Biochemist: What surface does this minibinder cover on its target, a bacterial NADPH-dependent 7-cyano-7-deazaguanine reductase?

The target sequence: MPPIDDEPHGSRMIREARLEAIDNRRPDRDYTVHCTIPEFTCLCPRSGFPDFATLFIRYVPGPRCVELRSLKLYINGFRDRPVFHEDVVNVVLDDLVALLEPRYCEVVGDFNVRGNIHTVVRAVHRDPGWTGEPLPWWGMKVAQGDGFPPDGR

The starting binder: PLYEIEINGRDAKSGEPVPVNVTVTLDRGDFVIAVEQVVGSLEQIVELRVIGFTREQMEEILRRLYESAQGMTFSEVVRRLREIIEEVQ

A model of the two together, with the target as the first chain:
Amino acid sequence: MPPIDDEPHGSRMIREARLEAIDNRRPDRDYTVHCTIPEFTCLCPRSGFPDFATLFIRYVPGPRCVELRSLKLYINGFRDRPVFHEDVVNVVLDDLVALLEPRYCEVVGDFNVRGNIHTVVRAVHRDPGWTGEPLPWWGMKVAQGDGFPPDGR
Amino acid sequence: PLYEIEINGRDAKSGEPVPVNVTVTLDRGDFVIAVEQVVGSLEQIVELRVIGFTREQMEEILRRLYESAQGMTFSEVVRRLREIIEEVQ
Repeated sequence: MPPIDDEPHGSRMIREARLEAIDNRRPDRDYTVHCTIPEFTCLCPRSGFPDFATLFIRYVPGPRCVELRSLKLYINGFRDRPVFHEDVVNVVLDDLVALLEPRYCEVVGDFNVRGNIHTVVRAVHRDPGWTGEPLPWWGMKVAQGDGFPPDGR
Repeated sequence: PLYEIEINGRDAKSGEPVPVNVTVTLDRGDFVIAVEQVVGSLEQIVELRVIGFTREQMEEILRRLYESAQGMTFSEVVRRLREIIEEVQ
């Protein structure tokens, strides 16, 4: 039962949905994990209308990898959340970094055009002790987005 | 880049001075404005592809941004930039 005068139990569970990690079974390798979230949705803080994007995530695991079902639930939690484009990408990056302690993590939001502006937000965390490079955004096709990721990057 | 400016910005977490770099390129007939800040292990870039703008409008956008965004954090610079784009449009 939710507490008296609190939000509905289901809404609280959605806001409290947490990313989960699993152990990286190959910590001896600097491999790159790609995740694409083609139907990311949040709310515009000014208008309250939905903003749509494709999120691209790549990371080089340290001790942990993200558990993919939890990632899906975590991402869906933004559907009702008013956030600015640059803020949401950084929130996602910060949460992944805190959970995963990755050698490298990058989150890109490729937002649908609004008001004659196409916004792409990129945020990158690199562990200071790691000198490698992630594999590039290769061979990935974006169902909705043009221009990201750039070839060979 | 076609244009490049540097804003005396701030790290949002520490409050310490950290520059925010702004560049403009021309890509497939549209201007692309890139705003970038690097603070330690974190790199942030926002690219805005703006459609139907002239070179004179870009110069005015950059002039207004340079004049009004000193001391701002990365996110504040991006928001100010969007406001200026809407005003010039």

Structural biologist: It covers an exposed strand and the neighboring helix. The binder's fourth strand pairs backbone to backbone with the target from Asn116 to Arg126, while its second helix lies near the target's Phe84, Glu86 and Asp87. All structures here are computed, and every binding effect is a prediction, not a measurement.

Biochemist: The first trial is Ser41→Asn. This binder loop residue hydrogen-bonds to the target's His125, pairs with Arg126 and rests against Pro128. What happens?

Structural biologist: Predicted binding is unchanged. Asparagine trades the Pro128 contact for another hydrogen bond to the Arg126 backbone, apparently an even exchange. The parent sequence, meaning the best design so far, stays the same.

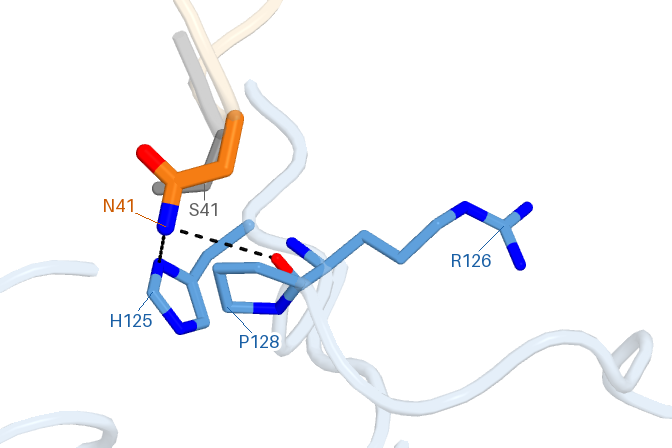
Ser41→Asn by the target's His125, Arg126 and Pro128, with the old side chain gray, the new one orange and target residues blue. Each close-up shows one of several predicted models, with close polar atoms joined by dashes; the text counts only contacts that most of the models share.

Biochemist: What about Glu43→Pro, Arg49→Val and Arg82→Lys together? Glu43 pairs with the target's Val124 and forms a salt bridge with Arg122, Arg49 pairs with His118, and Arg82 hydrogen-bonds to Thr119.

Structural biologist: That is a large predicted loss. Val49 keeps its pairing and Lys82 bonds to the target's His85 and Thr119, but Pro43 loses both interactions, and Ser41 loses its pairing too. Proline has no backbone NH to donate, making it the likeliest culprit, though it isn't tested alone.

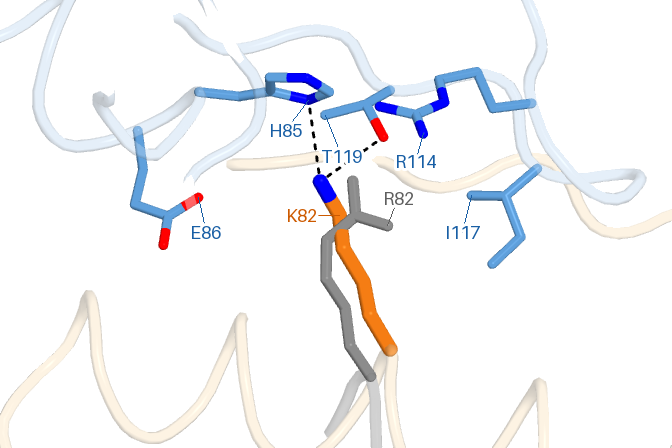
Arg82→Lys near the target's His85, Arg114, Ile117 and Thr119.

Biochemist: And Arg82→Leu alone, at the helix position that bonds to the target's Thr119?

Structural biologist: The two designs are level by the score. Leucine only grazes the target's Ile117, so the hydrogen bond seems dispensable.

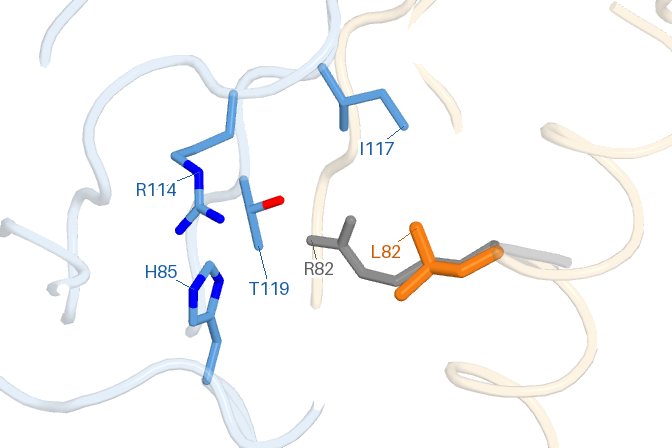
Arg82→Leu near the target's His85, Ile117 and Thr119.

Biochemist: Next come Leu42→Ile, Gln44→Tyr and Ile51→Glu. Leu42 has little target contact, Gln44 hydrogen-bonds to the target's Asn90, and Ile51 both pairs with and leans on Asn116.

Structural biologist: Predicted binding is sharply reduced. Ile42 stays peripheral, Tyr44 touches Asn90 and Ala123 without the hydrogen bond, and Glu51 all but leaves Asn116. Either lost attachment could be responsible.

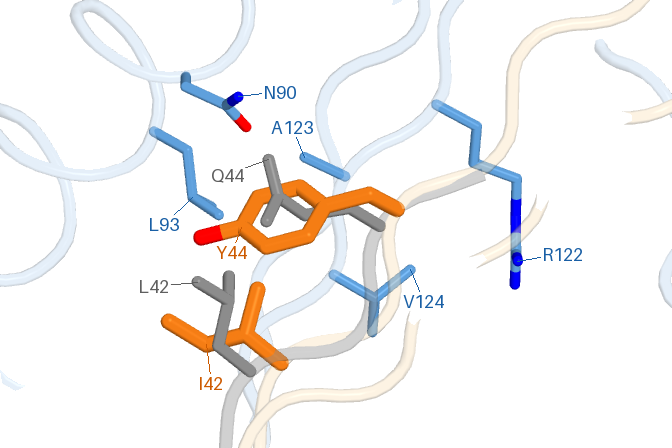
Gln44→Tyr and Leu42→Ile by the target's Asn90, Leu93, Ala123 and Val124.

Biochemist: How does Glu47→Trp fare? That strand residue only pairs its backbone with the target's Val120.

Structural biologist: It gives a predicted gain and enters the parent sequence. Tryptophan keeps the pairing and packs against Val120, Arg122, and the target's tail at Phe148, Pro149 and Pro150. The binder's Val32 and Arg49 now meet Phe148 too. The broad indole ring probably gives those nonpolar tail residues a surface that glutamate cannot.

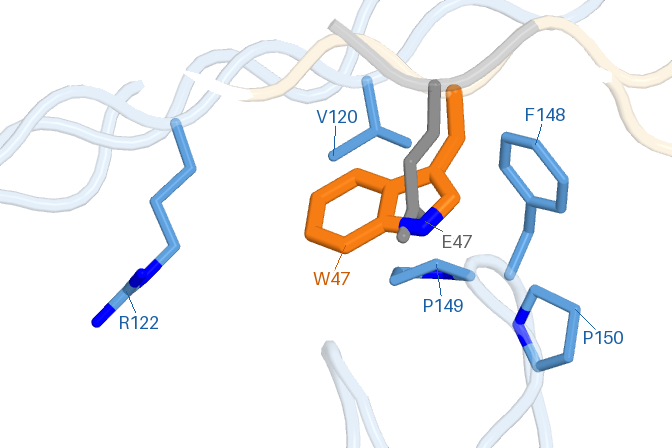
Glu47→Trp among the target's Val120, Arg122, Phe148, Pro149 and Pro150.

Biochemist: Then Glu43→Asn? In this parent sequence, Glu43 just pairs with the target's Val124.

Structural biologist: The edit is computed to be neutral and isn't kept. Asparagine preserves the pairing, which suggests the backbone matters more here than the charge.

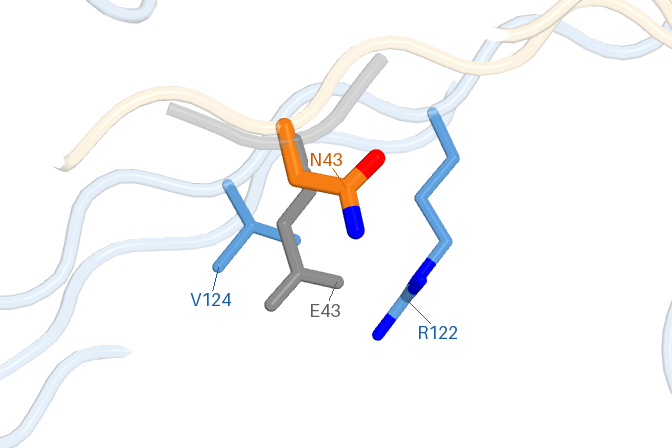
Glu43→Asn beside the target's Arg122 and Val124.

Biochemist: Consider Val32→Phe, Glu43→Tyr and Arg79→Lys. Val32 touches the target's Phe148 and Pro150, Glu43 pairs with Val124, and Arg79 lies against Phe84 with salt bridges to the target's Glu86 and Asp87.

Structural biologist: The variant is inferior by the score. Phe32 keeps the same partners and Tyr43 adds packing on Val124, but Lys79 makes no lasting contact, and the binder's Val50 leaves the target's Ile117. Those losses may outweigh the added packing, but no single edit can be blamed.

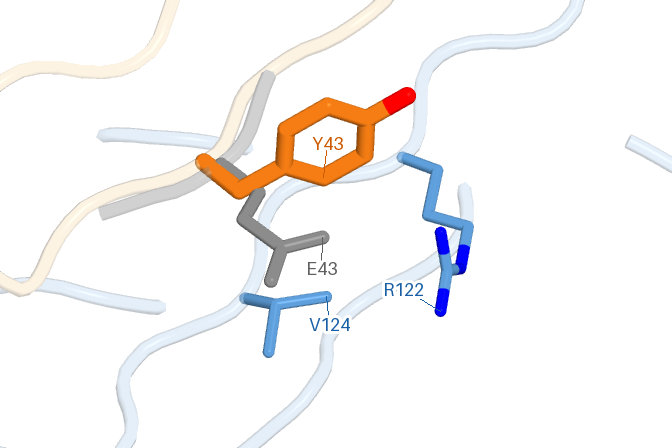
Glu43→Tyr beside the target's Arg122 and Val124.

Biochemist: What of Val32→Leu, Ser41→Trp and Glu43→Trp? The old residues respectively touch the target's tail, pair with Arg126 and pair with Val124.

Structural biologist: The set is computed to be strongly unfavorable. No reliable bound arrangement emerges, so there are no new contacts to read. Two bulky rings might crowd that end of the pairing, but that is conjecture.

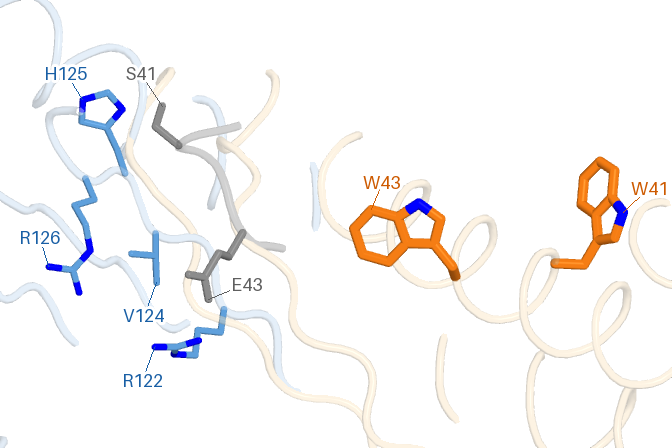
Ser41→Trp and Glu43→Trp, overlaid on the parent sequence's pose, near the target's Arg122, Val124, His125 and Arg126.

Biochemist: And Val46→Trp, Leu48→Ile and Arg79→Asp? Val46 sits against the target's Val121, Leu48 against Ile117 and Thr119, and Arg79 by Phe84 and the acidic pair.

Structural biologist: This brings a large predicted loss, and the binder's placement is too uncertain to assign contacts. Tryptophan may be too big for the space beside Val121, although the other edits could contribute.

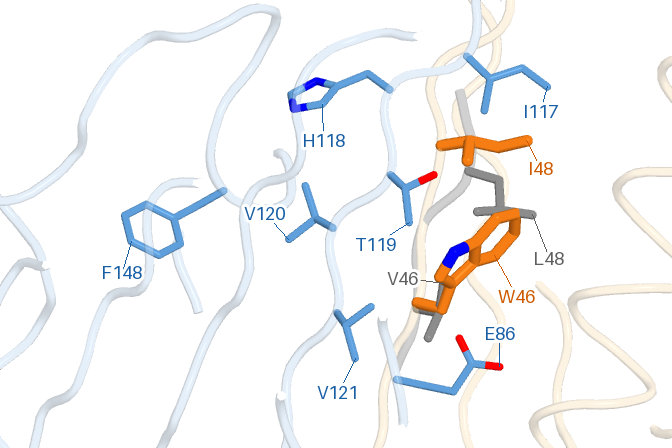
Leu48→Ile and Val46→Trp near the target's Glu86, Ile117, Thr119 and Val121.

Biochemist: Now Asp27→Leu, Ile45→Val and Leu48→Met. Asp27 has no consistent partner, Ile45 pairs with and touches the target's Arg122, and Leu48 touches Ile117 and Thr119.

Structural biologist: Predicted binding is improved, and all three join the parent sequence. Leu27 reaches the target's Phe148, Val45 keeps just the pairing, and Met48 rests on Ile117. The binder's Arg49 also gains a salt bridge to the target's Asp146. A better fit to the tail is plausible, but the credit belongs to the set.

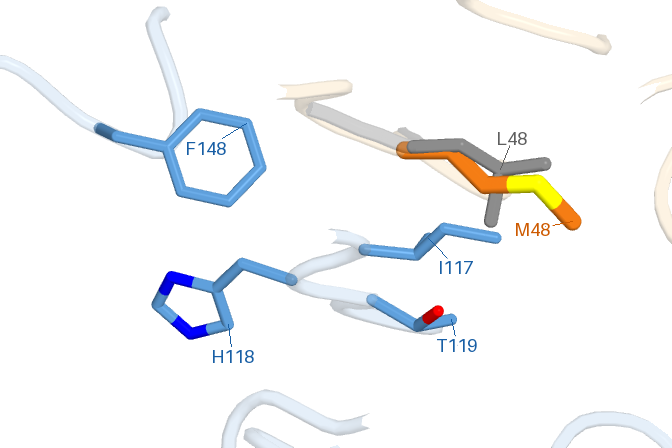
Leu48→Met near the target's Ile117, His118, Thr119 and Phe148.

Biochemist: What does Arg79→Glu do? By now the arginine only contacts the target's Phe84.

Structural biologist: Predicted binding holds steady, and Arg79 stays. Glutamate keeps the Phe84 contact and forms a salt bridge with the target's Arg46, but sits close to the target's Glu86. Attraction and repulsion may cancel.

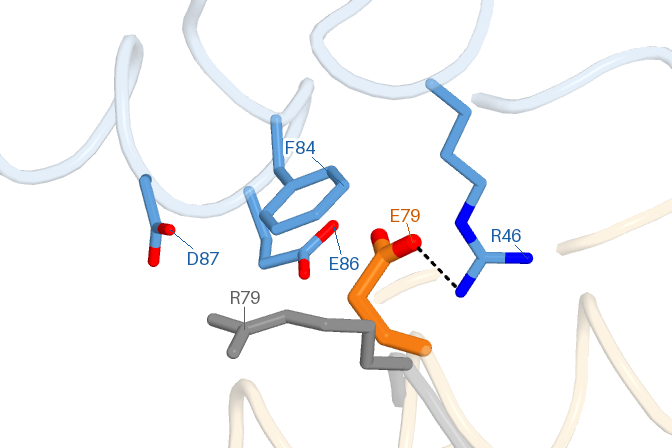
Arg79→Glu among the target's Arg46, Phe84, Glu86 and Asp87.

Biochemist: And Leu27→Glu, where leucine meets the target's Phe148?

Structural biologist: There is no clear predicted gain or loss, so leucine remains. Glutamate loses Phe148 and only brushes Pro150, while the binder's Val50 leaves Ile117. The leucine contact thus seems unlikely to explain the earlier gain alone.

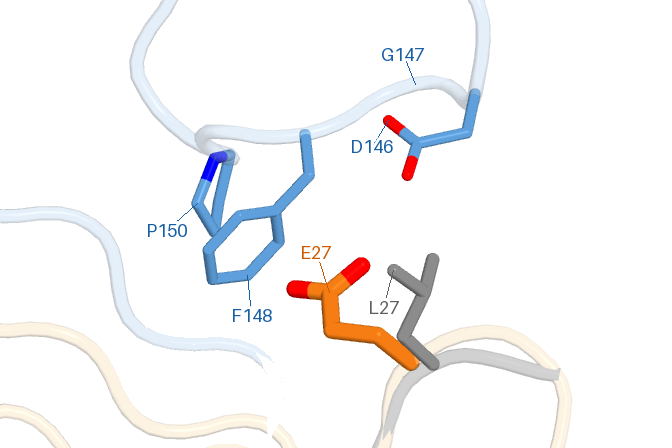
Leu27→Glu near the target's Asp146, Gly147, Phe148 and Pro150.

Biochemist: How about Ile51→His? The isoleucine, just past the binder's strand, pairs with and packs against the target's Asn116.

Structural biologist: It is superior by the score and is carried forward. His51 hydrogen-bonds to Asn116 through its backbone, without the former packing. A polar ring may suit this polar loop, but the contacts don't really explain the gain.

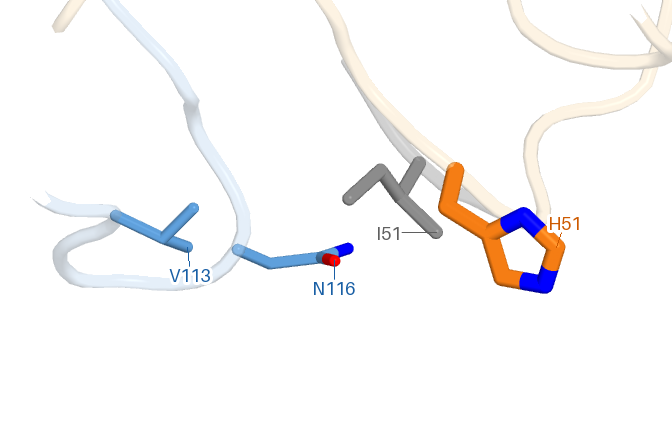
Ile51→His near the target's Val113 and Asn116.

Biochemist: Ser41→Asn returns in this new background, where serine bonds to the target's His125 and Arg126. What is the result?

Structural biologist: Predicted binding is again unchanged, and serine stays. Asparagine keeps both bonds and this time touches Pro128. Either small polar residue appears to serve.

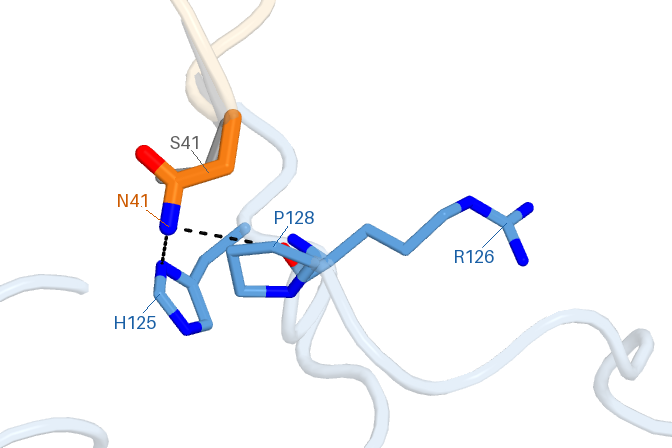
Ser41→Asn beside the target's His125, Arg126 and Pro128.

Biochemist: And Ser75→Ala, at a helix position that hydrogen-bonds to the target's Asp87?

Structural biologist: It ties with the parent sequence by the score and isn't adopted. Alanine has no hydroxyl and merely skims the target's Glu86 and Asp87. Perhaps water satisfies Asp87 about as well as serine does.

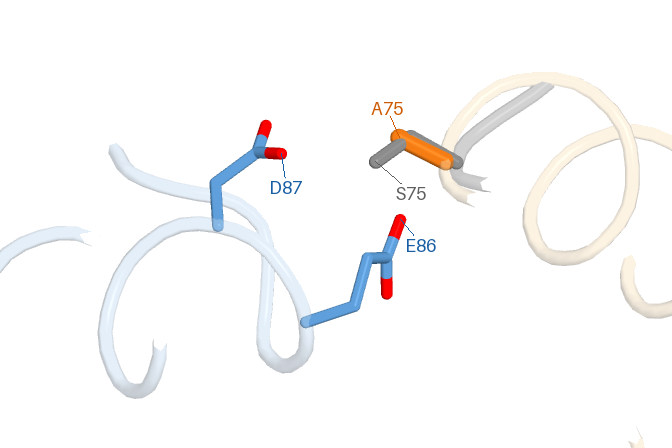
Ser75→Ala near the target's Glu86 and Asp87.

Biochemist: What happens with Val46→Lys, where valine lies against the target's Val121?

Structural biologist: The predicted loss is large. Lysine touches Thr119 and Val121 and even forms a salt bridge with the target's Glu86. However, the binder's His51 loses Asn116 and its Ile85 loses Ile117. A long, charged side chain probably fits poorly in this nonpolar spot and disturbs the surrounding interface.

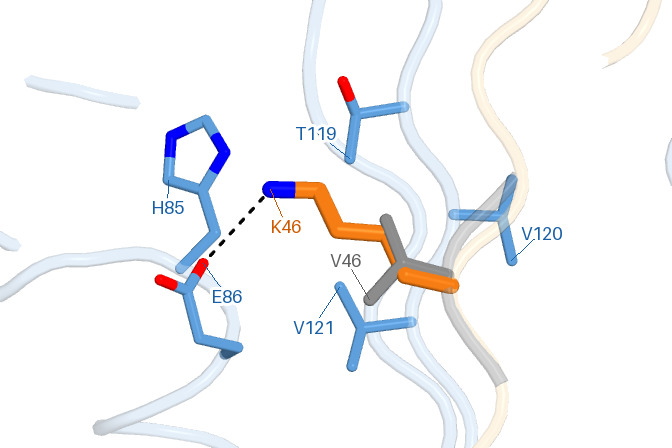
Val46→Lys among the target's His85, Glu86, Thr119 and Val121.

Biochemist: What about Glu83→Gln? That helix residue hardly reaches the target's Arg46.

Structural biologist: It is computed to make no real difference, so glutamate is retained. Glutamine is similarly remote, presumably too far away for the charge to matter.

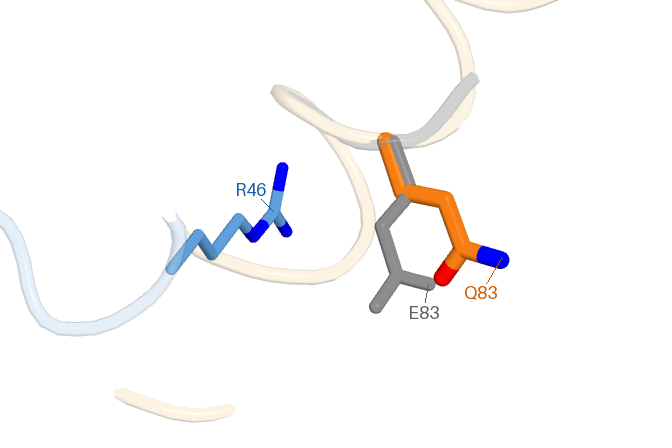
Glu83→Gln near the target's Arg46.

Biochemist: And Leu42→Ile by itself? Leucine lightly brushes the target's Asn90, Leu93 and Val124.

Structural biologist: Predicted binding is unchanged, and leucine stays. Isoleucine picks up the target's His125 to no evident benefit. That points toward Gln44→Tyr or Ile51→Glu for the earlier loss, though the background differs.

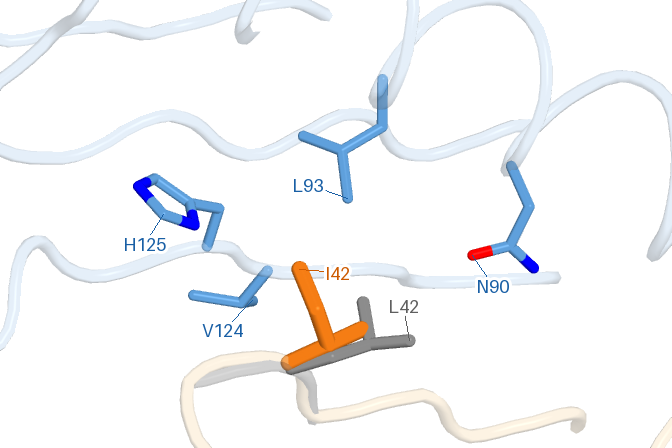
Leu42→Ile near the target's Asn90, Leu93, Val124 and His125.

Biochemist: Which design comes out best overall?

Structural biologist: The one carrying Asp27→Leu, Ile45→Val, Glu47→Trp, Leu48→Met and Ile51→His. It shows a large predicted gain over the start, with a confidently modelled interface.

Its sequence: PLYEIEINGRDAKSGEPVPVNVTVTLLRGDFVIAVEQVVGSLEQVVWMRVHGFTREQMEEILRRLYESAQGMTFSEVVRRLREIIEEVQ

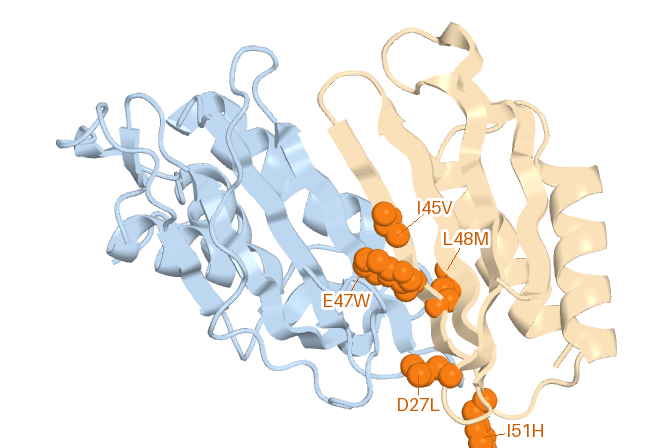
The whole final complex, with the target pale blue, the binder pale orange and the side chains that differ from the start as orange spheres.

Biochemist: So what does this target want from a binder?

Structural biologist: The predictions favor unbroken strand pairing, from binder positions 41, 43, 45, 47 and 49 to the target's Arg126, Val124, Arg122, Val120 and His118. On that frame, they favor tryptophan at 47 against the Phe148–Pro150 tail, a compact nonpolar residue at 46 against Val121, and histidine at 51 beside Asn116. The best model also has the binder's nonpolar Met48, Val50 and Ile85 around the target's Ile117, Gln44 bonded to Asn90, and Arg49 bridging to Asp146, though their individual worth is untested.

Binder positions 27, 41, 42, 43, 75, 79, 82 and 83 each tolerate a single edit with little predicted effect. Avoid lysine at 46, even with a salt bridge on offer. On the weaker evidence of combined edits, also avoid proline in the pairing strand, tryptophan at 41, 43 or 46, and edits that break the hydrogen bonds to the target's Asn90 and Asn116.